User: The target is the MIF4G domain of human polyadenylate-binding protein-interacting protein 1: SEYVQDFLNHLTEQPGSFETEIEQFAETLNGCVTTDDALQELVELIYQQATSIPNFSYMGARLCNYLSHHLTISPQSGNFRQLLLQRCRTEYEVKDQAAKGDEVTRKRFHAFVLFLGELYLNLEIKGTNGQVTRADILQVGLRELLNALFSNPMDDNLICAVKLLKLTGSVLEDAWKEKGKMDMEEIIQRIENVVLDANCSRDVKQMLLKLVELRSSN

The starting design is a 67-residue minibinder: PSPFYRKIIRVMREYGGNPFIAYRLFARLYERVRAAADDDDDDDNEAILPLLSRLLSIYFPRIEAQQ

This is the structural model for those sequences.
Amino acid sequence: SEYVQDFLNHLTEQPGSFETEIEQFAETLNGCVTTDDALQELVELIYQQATSIPNFSYMGARLCNYLSHHLTISPQSGNFRQLLLQRCRTEYEVKDQAAKGDEVTRKRFHAFVLFLGELYLNLEIKGTNGQVTRADILQVGLRELLNALFSNPMDDNLICAVKLLKLTGSVLEDAWKEKGKMDMEEIIQRIENVVLDANCSRDVKQMLLKLVELRSSN
Amino acid sequence: PSPFYRKIIRVMREYGGNPFIAYRLFARLYERVRAAADDDDDDDNEAILPLLSRLLSIYFPRIEAQQ
Repeated sequence: SEYVQDFLNHLTEQPGSFETEIEQFAETLNGCVTTDDALQELVELIYQQATSIPNFSYMGARLCNYLSHHLTISPQSGNFRQLLLQRCRTEYEVKDQAAKGDEVTRKRFHAFVLFLGELYLNLEIKGTNGQVTRADILQVGLRELLNALFSNPMDDNLICAVKLLKLTGSVLEDAWKEKGKMDMEEIIQRIENVVLDANCSRDVKQMLLKLVELRSSN
Repeated sequence: PSPFYRKIIRVMREYGGNPFIAYRLFARLYERVRAAADDDDDDDNEAILPLLSRLLSIYFPRIEAQQ
């Protein structure tokens, strides 16, 4: 575990090293991560770094994707991806309490939300003929996380929603359109109602209205 | 006066210089006033529907009036 933490810290400080070091890291893990407990510890270390260090959420998501395809251990409690998604589920299940929480709780929640956005963009699900898709469960989760943020329209929750929509909005909109769903229009209408009703700052209302212009006119 | 009236004035004051945003915000208010009037009643809400309809027409027909 000290080896893993040292690698995570190194990658946080030098993200350009990912491509040159990731193969050896995964090879080392395949040799030493041989138990359910070791795999769970690995997942927890990555999760904590990705949700505690703001600049690591993207690299954490890329790391998770690589390990989901290159770790060979498949213990009784699930493979790397399954355990990672279960860890995310634990925080997701308390989303409504977290969005209403104190400042520390909300900051932790926002970091989780943005990490889940990065996971949605970067976690690849390979089909039988090599076709790659994104995880539908993350798409559903992100929609409900947006609902939780908008239902608690404090400045910082709304800023998190803006950041998530800037990060993921084009990909989510395309995915919903392919399924015949109107979720992005529903989100835009929700934003308009927040602008009409919420006692958030004028600056946050302007951020929200910029999203309305971007998404509705396109 | 209706609580929707204050929101109408605020939209005009704060966002009236952006016809696209004003139109969308008035559309949200129109839907809410319609839902409230259908739920029995507030006559003030029904008196506001013609005002909102006129505001929507003001901000929308510029698209249709293009030469």

Where do they meet?

Expert: The binder's first two helices lie against a helical surface of the target. Binder residues Tyr15, Phe20, Ile21, Leu25 and Leu29 cover a hydrophobic patch formed by the target's Val195, Leu196, Leu209 and Val212. Around it, the binder's Lys7, Arg24, Arg28 and Arg32 pair with the target's acidic Glu185, Glu192 and Asp197. All structures and binding effects here are computed, not measured. Each mutant is compared with the template, the best design up to that point.

User: What do K7M, Y15W and F20Y do to the binder?

Expert: Predicted binding stays about the same, so the template stands. In helix 1, Met7 rests against target Leu196, giving up lysine's hydrogen bond to that backbone and its salt bridge to Asp197. Trp15 leaves target Val195 but keeps Leu209 and reaches Lys205 and Gln206, while Tyr20 retains phenylalanine's partners. New packing may offset the lost polar contacts.

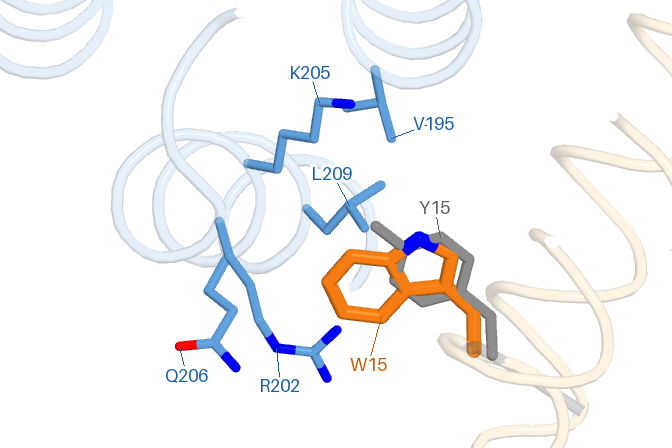
Y15W, with the old side chain gray, the new one orange, and target Val195, Arg202, Lys205, Gln206 and Leu209 blue. In every panel, a dashed line is a polar contact in that particular model; the text counts only contacts that most of the models share.

User: How about N18R with D40S?

Expert: This mutant matches the template in silico and is set aside. In the loop before helix 2, Arg18 replaces asparagine's hydrogen bond to target Glu213 with a salt bridge and also hydrogen-bonds to Gln206. Position 40 is off the interface. Exposed charge pairs compete with water, which may limit their value.

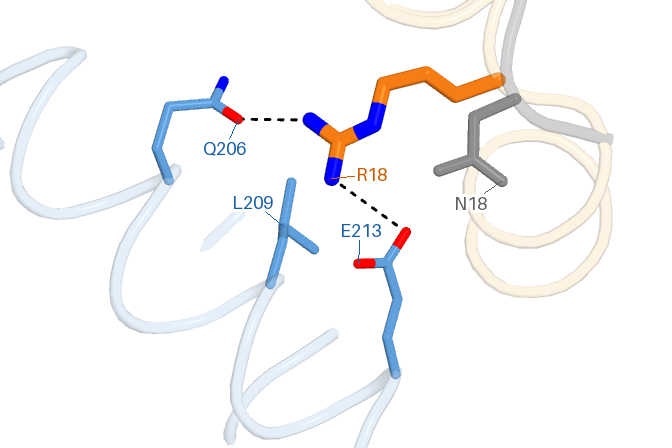
N18R beside target Gln206, Leu209 and Glu213.

User: And S2A with F4L?

Expert: The modelled interface is no better or worse, and neither mutation is kept. Both N-terminal positions lack a lasting target contact. Binder Lys7 and Arg10 lose their hydrogen bonds to the target's Leu196 backbone, perhaps balanced by new packing, such as binder Arg24 against target Val212.

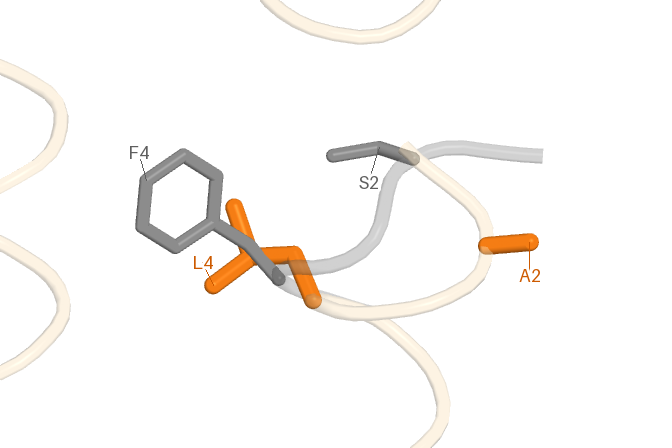
S2A and F4L, with no target residue near enough to draw.

User: What happens with P1S, R10V, R34Q and D42S?

Expert: The mutant is predicted to bind better and becomes the template. Arg10 in helix 1 hydrogen-bonds to the target's Leu196 backbone but sits near the positive Lys205; Val10 engages neither. Binder Arg32 also settles against target Leu196. Relief of charge repulsion is a plausible cause, though the other mutations, all outside the interface, could contribute.

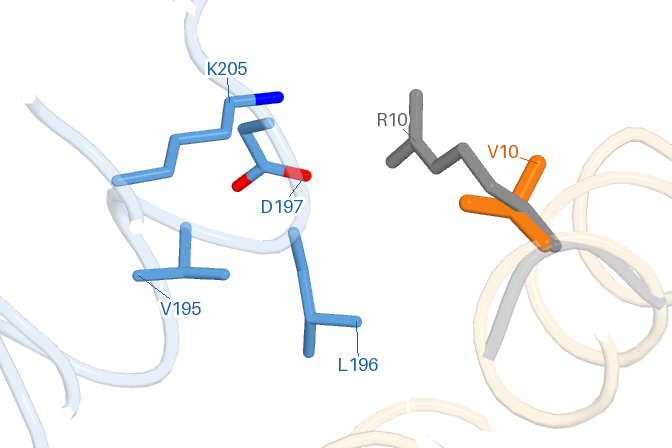
R10V near target Val195, Leu196, Asp197 and Lys205.

User: What of S2A, A27L, A37Y and S53D?

Expert: They leave predicted binding essentially unchanged and are dropped. None of these positions engages the target. In helix 2, Arg28 gains contact with target Leu196 while Phe20 loses contact with target Glu213, apparently an even exchange.

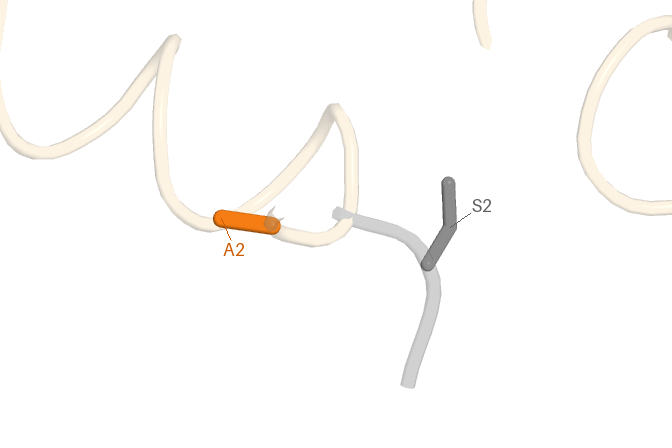
S2A, with the old binder superimposed on the new pose.

User: How do I9R, N18R and V33A fare?

Expert: This mutant slightly outperforms the template in silico and replaces it. Arg18 again reaches target Gln206 and Glu213, while positions 9 and 33 have no stable partner on the target. Since N18R brings no gain alongside D40S, its contacts alone may not explain this small one.

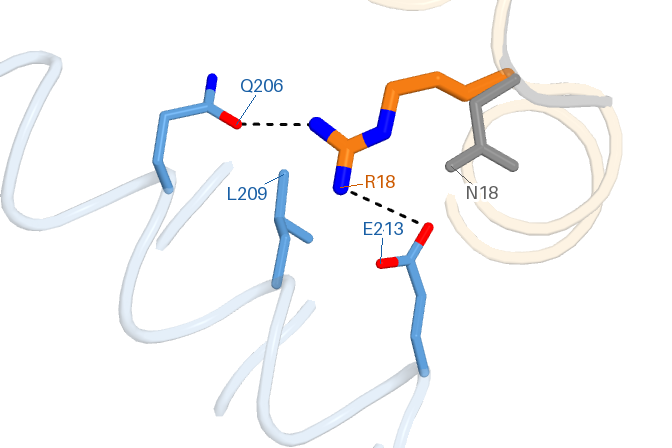
N18R with target Gln206, Leu209 and Glu213.

User: What about F4L, M12Q, A27L and L56I?

Expert: The result is a far poorer predicted binder, so the template stays. The mutant cannot be placed reliably on the target, yet none of the replaced residues holds a target contact. Changing hydrophobic residues across all three helices might disturb the binder's own fold.

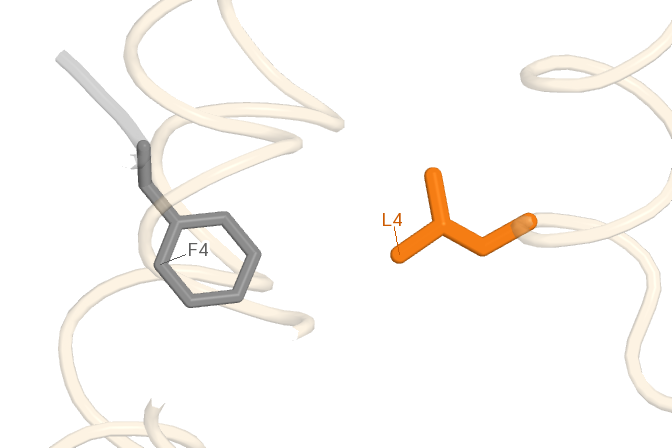
F4L, with the old binder overlaid on the new pose.

User: And Y5R with D39R?

Expert: Predicted binding holds level, and the template is retained. Neither position engages the target before or after, although binder Phe20 slips off target Val212. Extra positive charge at these positions seems to offer little.

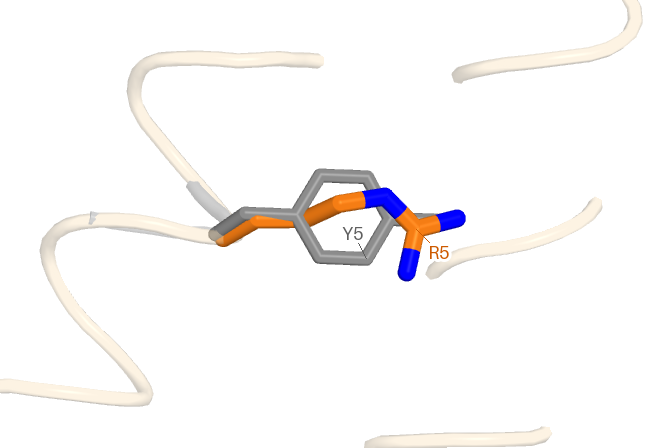
Y5R, with no target residue within drawing range.

User: What do F20K, I21N, R24L and R32F do?

Expert: The modelled interface deteriorates sharply, and the mutant is discarded. In the template, Phe20 and Ile21 cover the area around target Val212, Arg24 pairs with target Glu185 and Glu192, and Arg32 with target Asp197. No dependable pose remains. Helix 2 now offers polar groups to a hydrophobic patch and hydrophobic groups to acids, a likely mismatch, though no single mutation can be blamed.

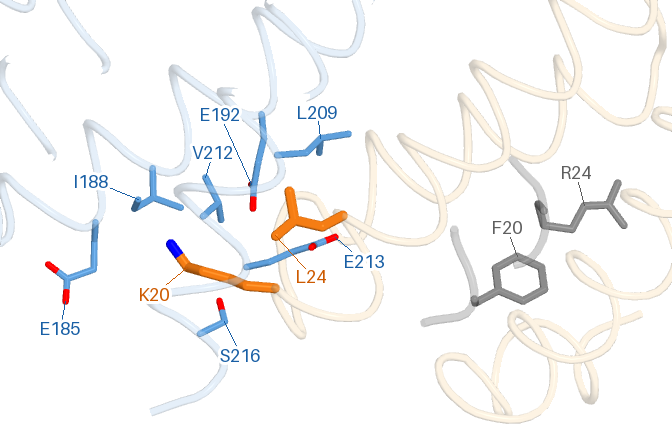
R24L and F20K, with the old binder overlaid on the new pose, near target Glu185, Glu192, Val212 and Glu213.

User: How does D40S with Y59N compare?

Expert: It ties with the template in silico and is not adopted. Loop position 40 and helix 3 position 59 lie outside the interface. Target Leu196 simply exchanges contact with binder Arg32 for contact with binder Arg28.

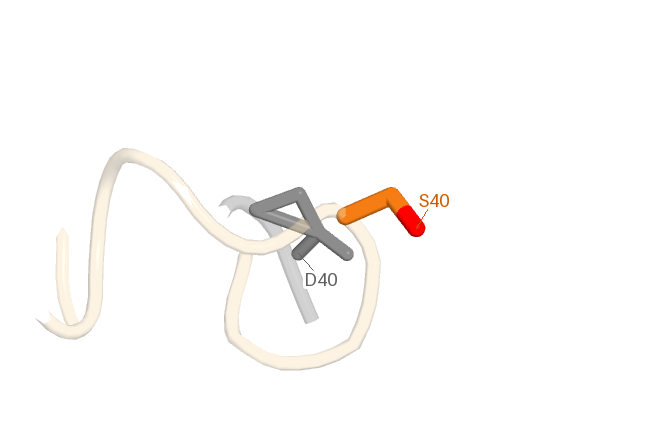
D40S, with no target residue close by.

User: What about I21Y and R28M?

Expert: This mutant is predicted to bind far worse and is rejected. Tyr21 still touches target Leu209 and Glu213 but loses Val212. Met28 reaches target Leu196 but cannot form arginine's salt bridge to Glu192. Binder Arg18 also loses target Gln206 and Glu213, and binder Arg24 loses Glu185. The bulkier ring, the missing charge or both may unseat helix 2.

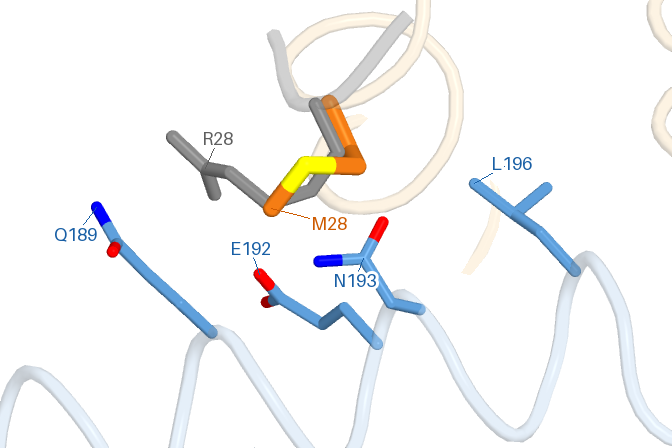
R28M among target Gln189, Glu192, Asn193 and Leu196.

User: And R18H, I21N, R28N and L29Y?

Expert: The mutant underperforms badly in silico, leaving the template in place. Its position on the target is uncertain, so only the old contacts offer clues. It removes arginines that pair with target Glu213 and Glu192, makes position 21 polar, and enlarges a residue lying against target Leu196. Any of these could matter.

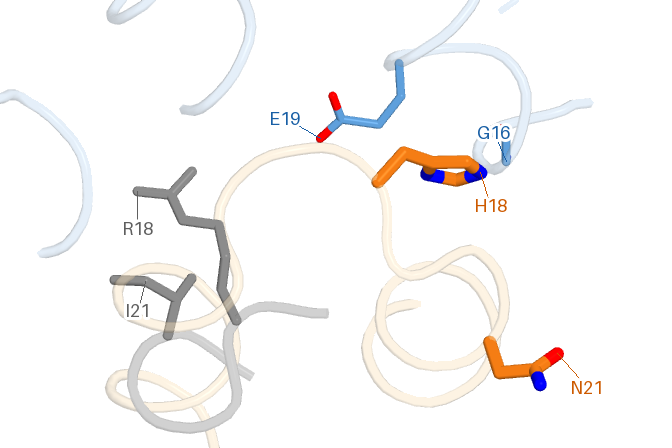
R18H and I21N, with the old binder overlaid on the new pose and target Gly16 and Glu19 drawn.

User: What comes of P3E, R32Q, L56I and E64A?

Expert: Predicted binding barely moves, and the mutations are left behind. Gln32 gives up the salt bridge to target Asp197 and the contact with Leu196, but hydrogen-bonds to Asn193 and Asp197. The other positions are off the interface. A neutral hydrogen-bond donor therefore seems adequate at position 32.

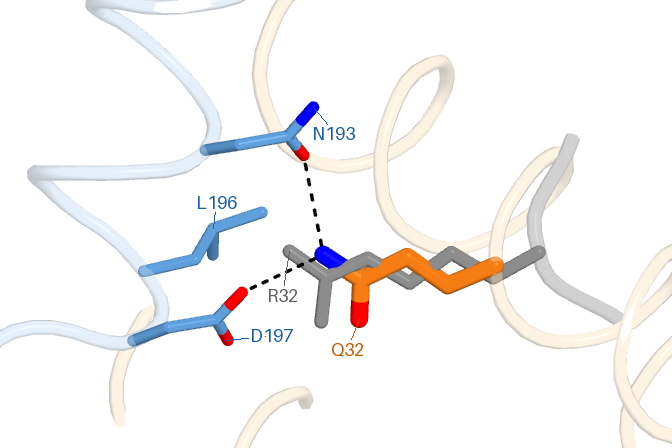
R32Q beside target Asn193, Leu196 and Asp197.

User: How about F4L, A47R, Y59N and P61A?

Expert: The modelled interface improves, making this the template. Position 4 is in helix 1 and the rest are in helix 3, all without lasting target contacts. Binder Arg32 merely stops leaning on target Leu196, so the contacts do not explain the gain.

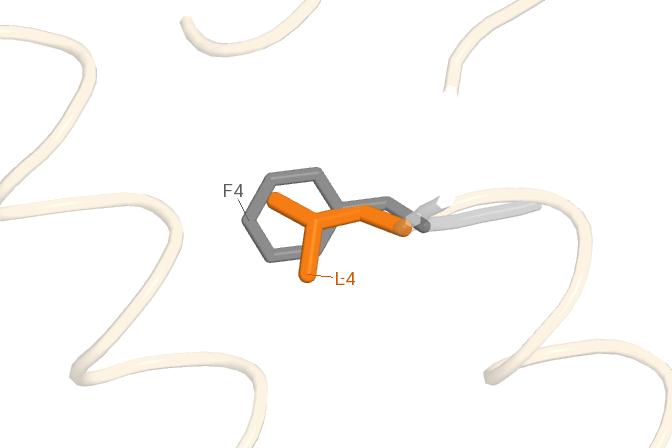
F4L, with no target residue close enough to show.

User: What do K7N, E14Q, R18Y and I21M give?

Expert: A much poorer predicted binder, which is not kept. Asn7, Gln14 and Tyr18 lose the salt bridges to target Asp197, Arg202 and Glu213, respectively. Asn7 only grazes target Leu196, and Tyr18 scarcely reaches target Gln206. Met21 holds target Leu209 but not Val212 or Glu213. Lost charge pairing and a looser fit may both contribute.

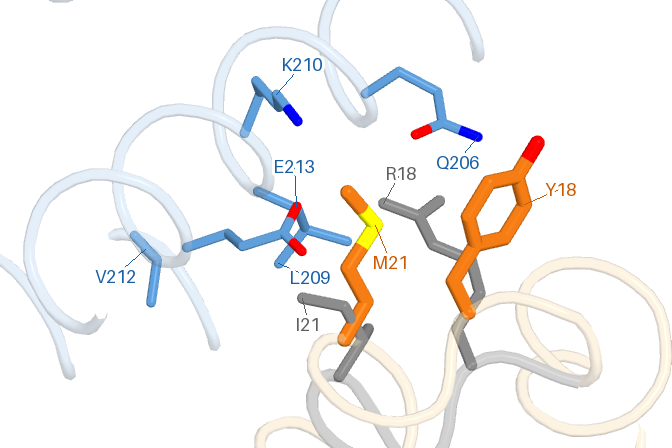
I21M and R18Y near target Gln206, Leu209, Lys210, Val212 and Glu213.

User: And A37Y with F60A?

Expert: The mutant is predicted to bind slightly better, and both mutations are carried forward. Helix 2 gains an aromatic ring and helix 3 loses one. Neither position engages the target, so the contacts leave this unexplained.

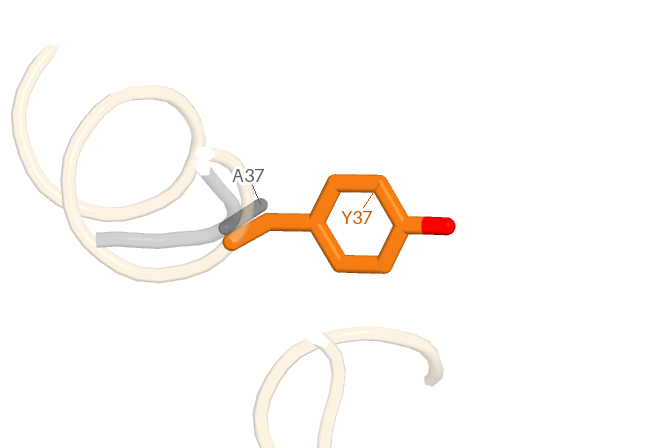
A37Y, with no target residue nearby.

User: How do R24P, L25F, R28K and L29I fare?

Expert: The modelled interface deteriorates severely, so the template is kept. Originally, Arg24 and Arg28 pair with target Glu192, while Leu25 and Leu29 lie against target Leu196. The mutant has no reliable placement. Proline removes a charge and probably distorts helix 2, though the reshaped neighbouring side chains may also fit poorly.

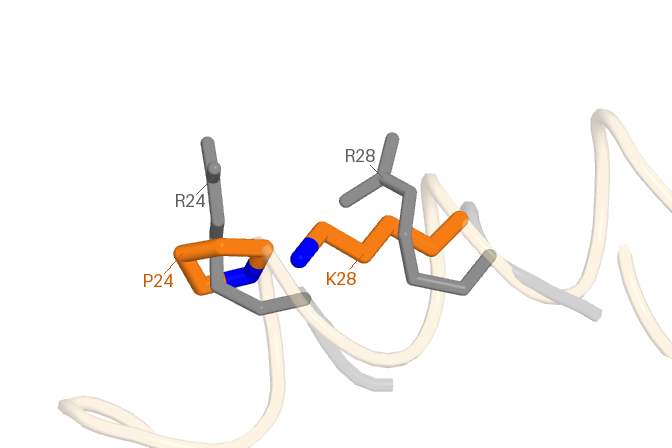
R24P and R28K, with the old binder superimposed on the new pose and no target residue in range.

User: What happens with Y5R, R18N and A27L?

Expert: In silico this mutant is on a par with the template, which stays. Asn18 returns to a hydrogen bond with target Glu213, giving up the salt bridge and the link to Gln206. Positions 5 and 27 remain off the interface. This again suggests that either asparagine or arginine serves at position 18.

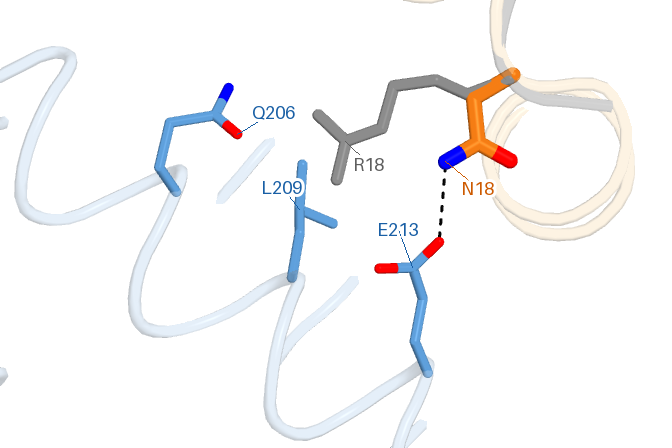
R18N beside target Gln206, Leu209 and Glu213.

User: Which design is best overall?

Expert: The current template, predicted to bind far better than the start, with a confidently modelled interface: SSPLYRKIRVVMREYGGRPFIAYRLFARLYERAQAAYDDDDSDDNERILPLLSRLLSINAARIEAQQ

It carries P1S, F4L, I9R, R10V, N18R, V33A, R34Q, A37Y, D42S, A47R, Y59N, F60A and P61A.

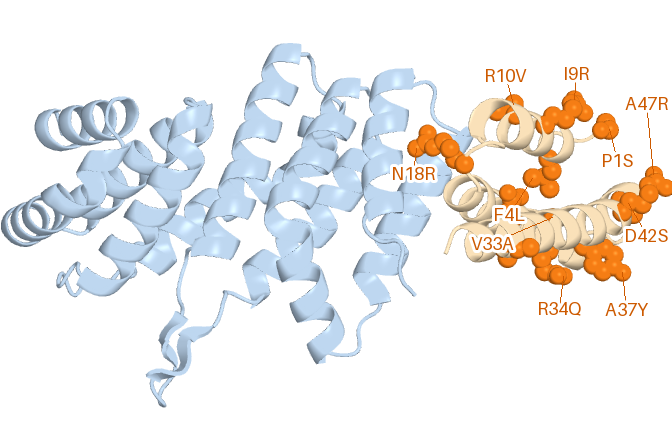
The final complex, with the target pale blue, the binder pale orange and the mutated side chains as orange spheres.

User: What does this target want from a binder?

Expert: The predictions favor a helix with a hydrophobic face and a positive edge. Binder Phe20, Ile21, Leu25 and Leu29, joined by Tyr15, cover the target's hydrophobic patch, while Arg24 and Arg28 meet the acids around target Glu192. Every mutant altering position 21, 24 or 28 fares far worse in silico, though always with other mutations present.

The rim seems more tolerant, accepting lysine or methionine at binder position 7, other aromatics at 15 and 20, arginine or asparagine at 18, and arginine or glutamine at 32. The predictions argue against polar or bulkier residues at 21, loss of the central arginines, proline within helix 2 and, more tentatively, positive charge beside target Lys205.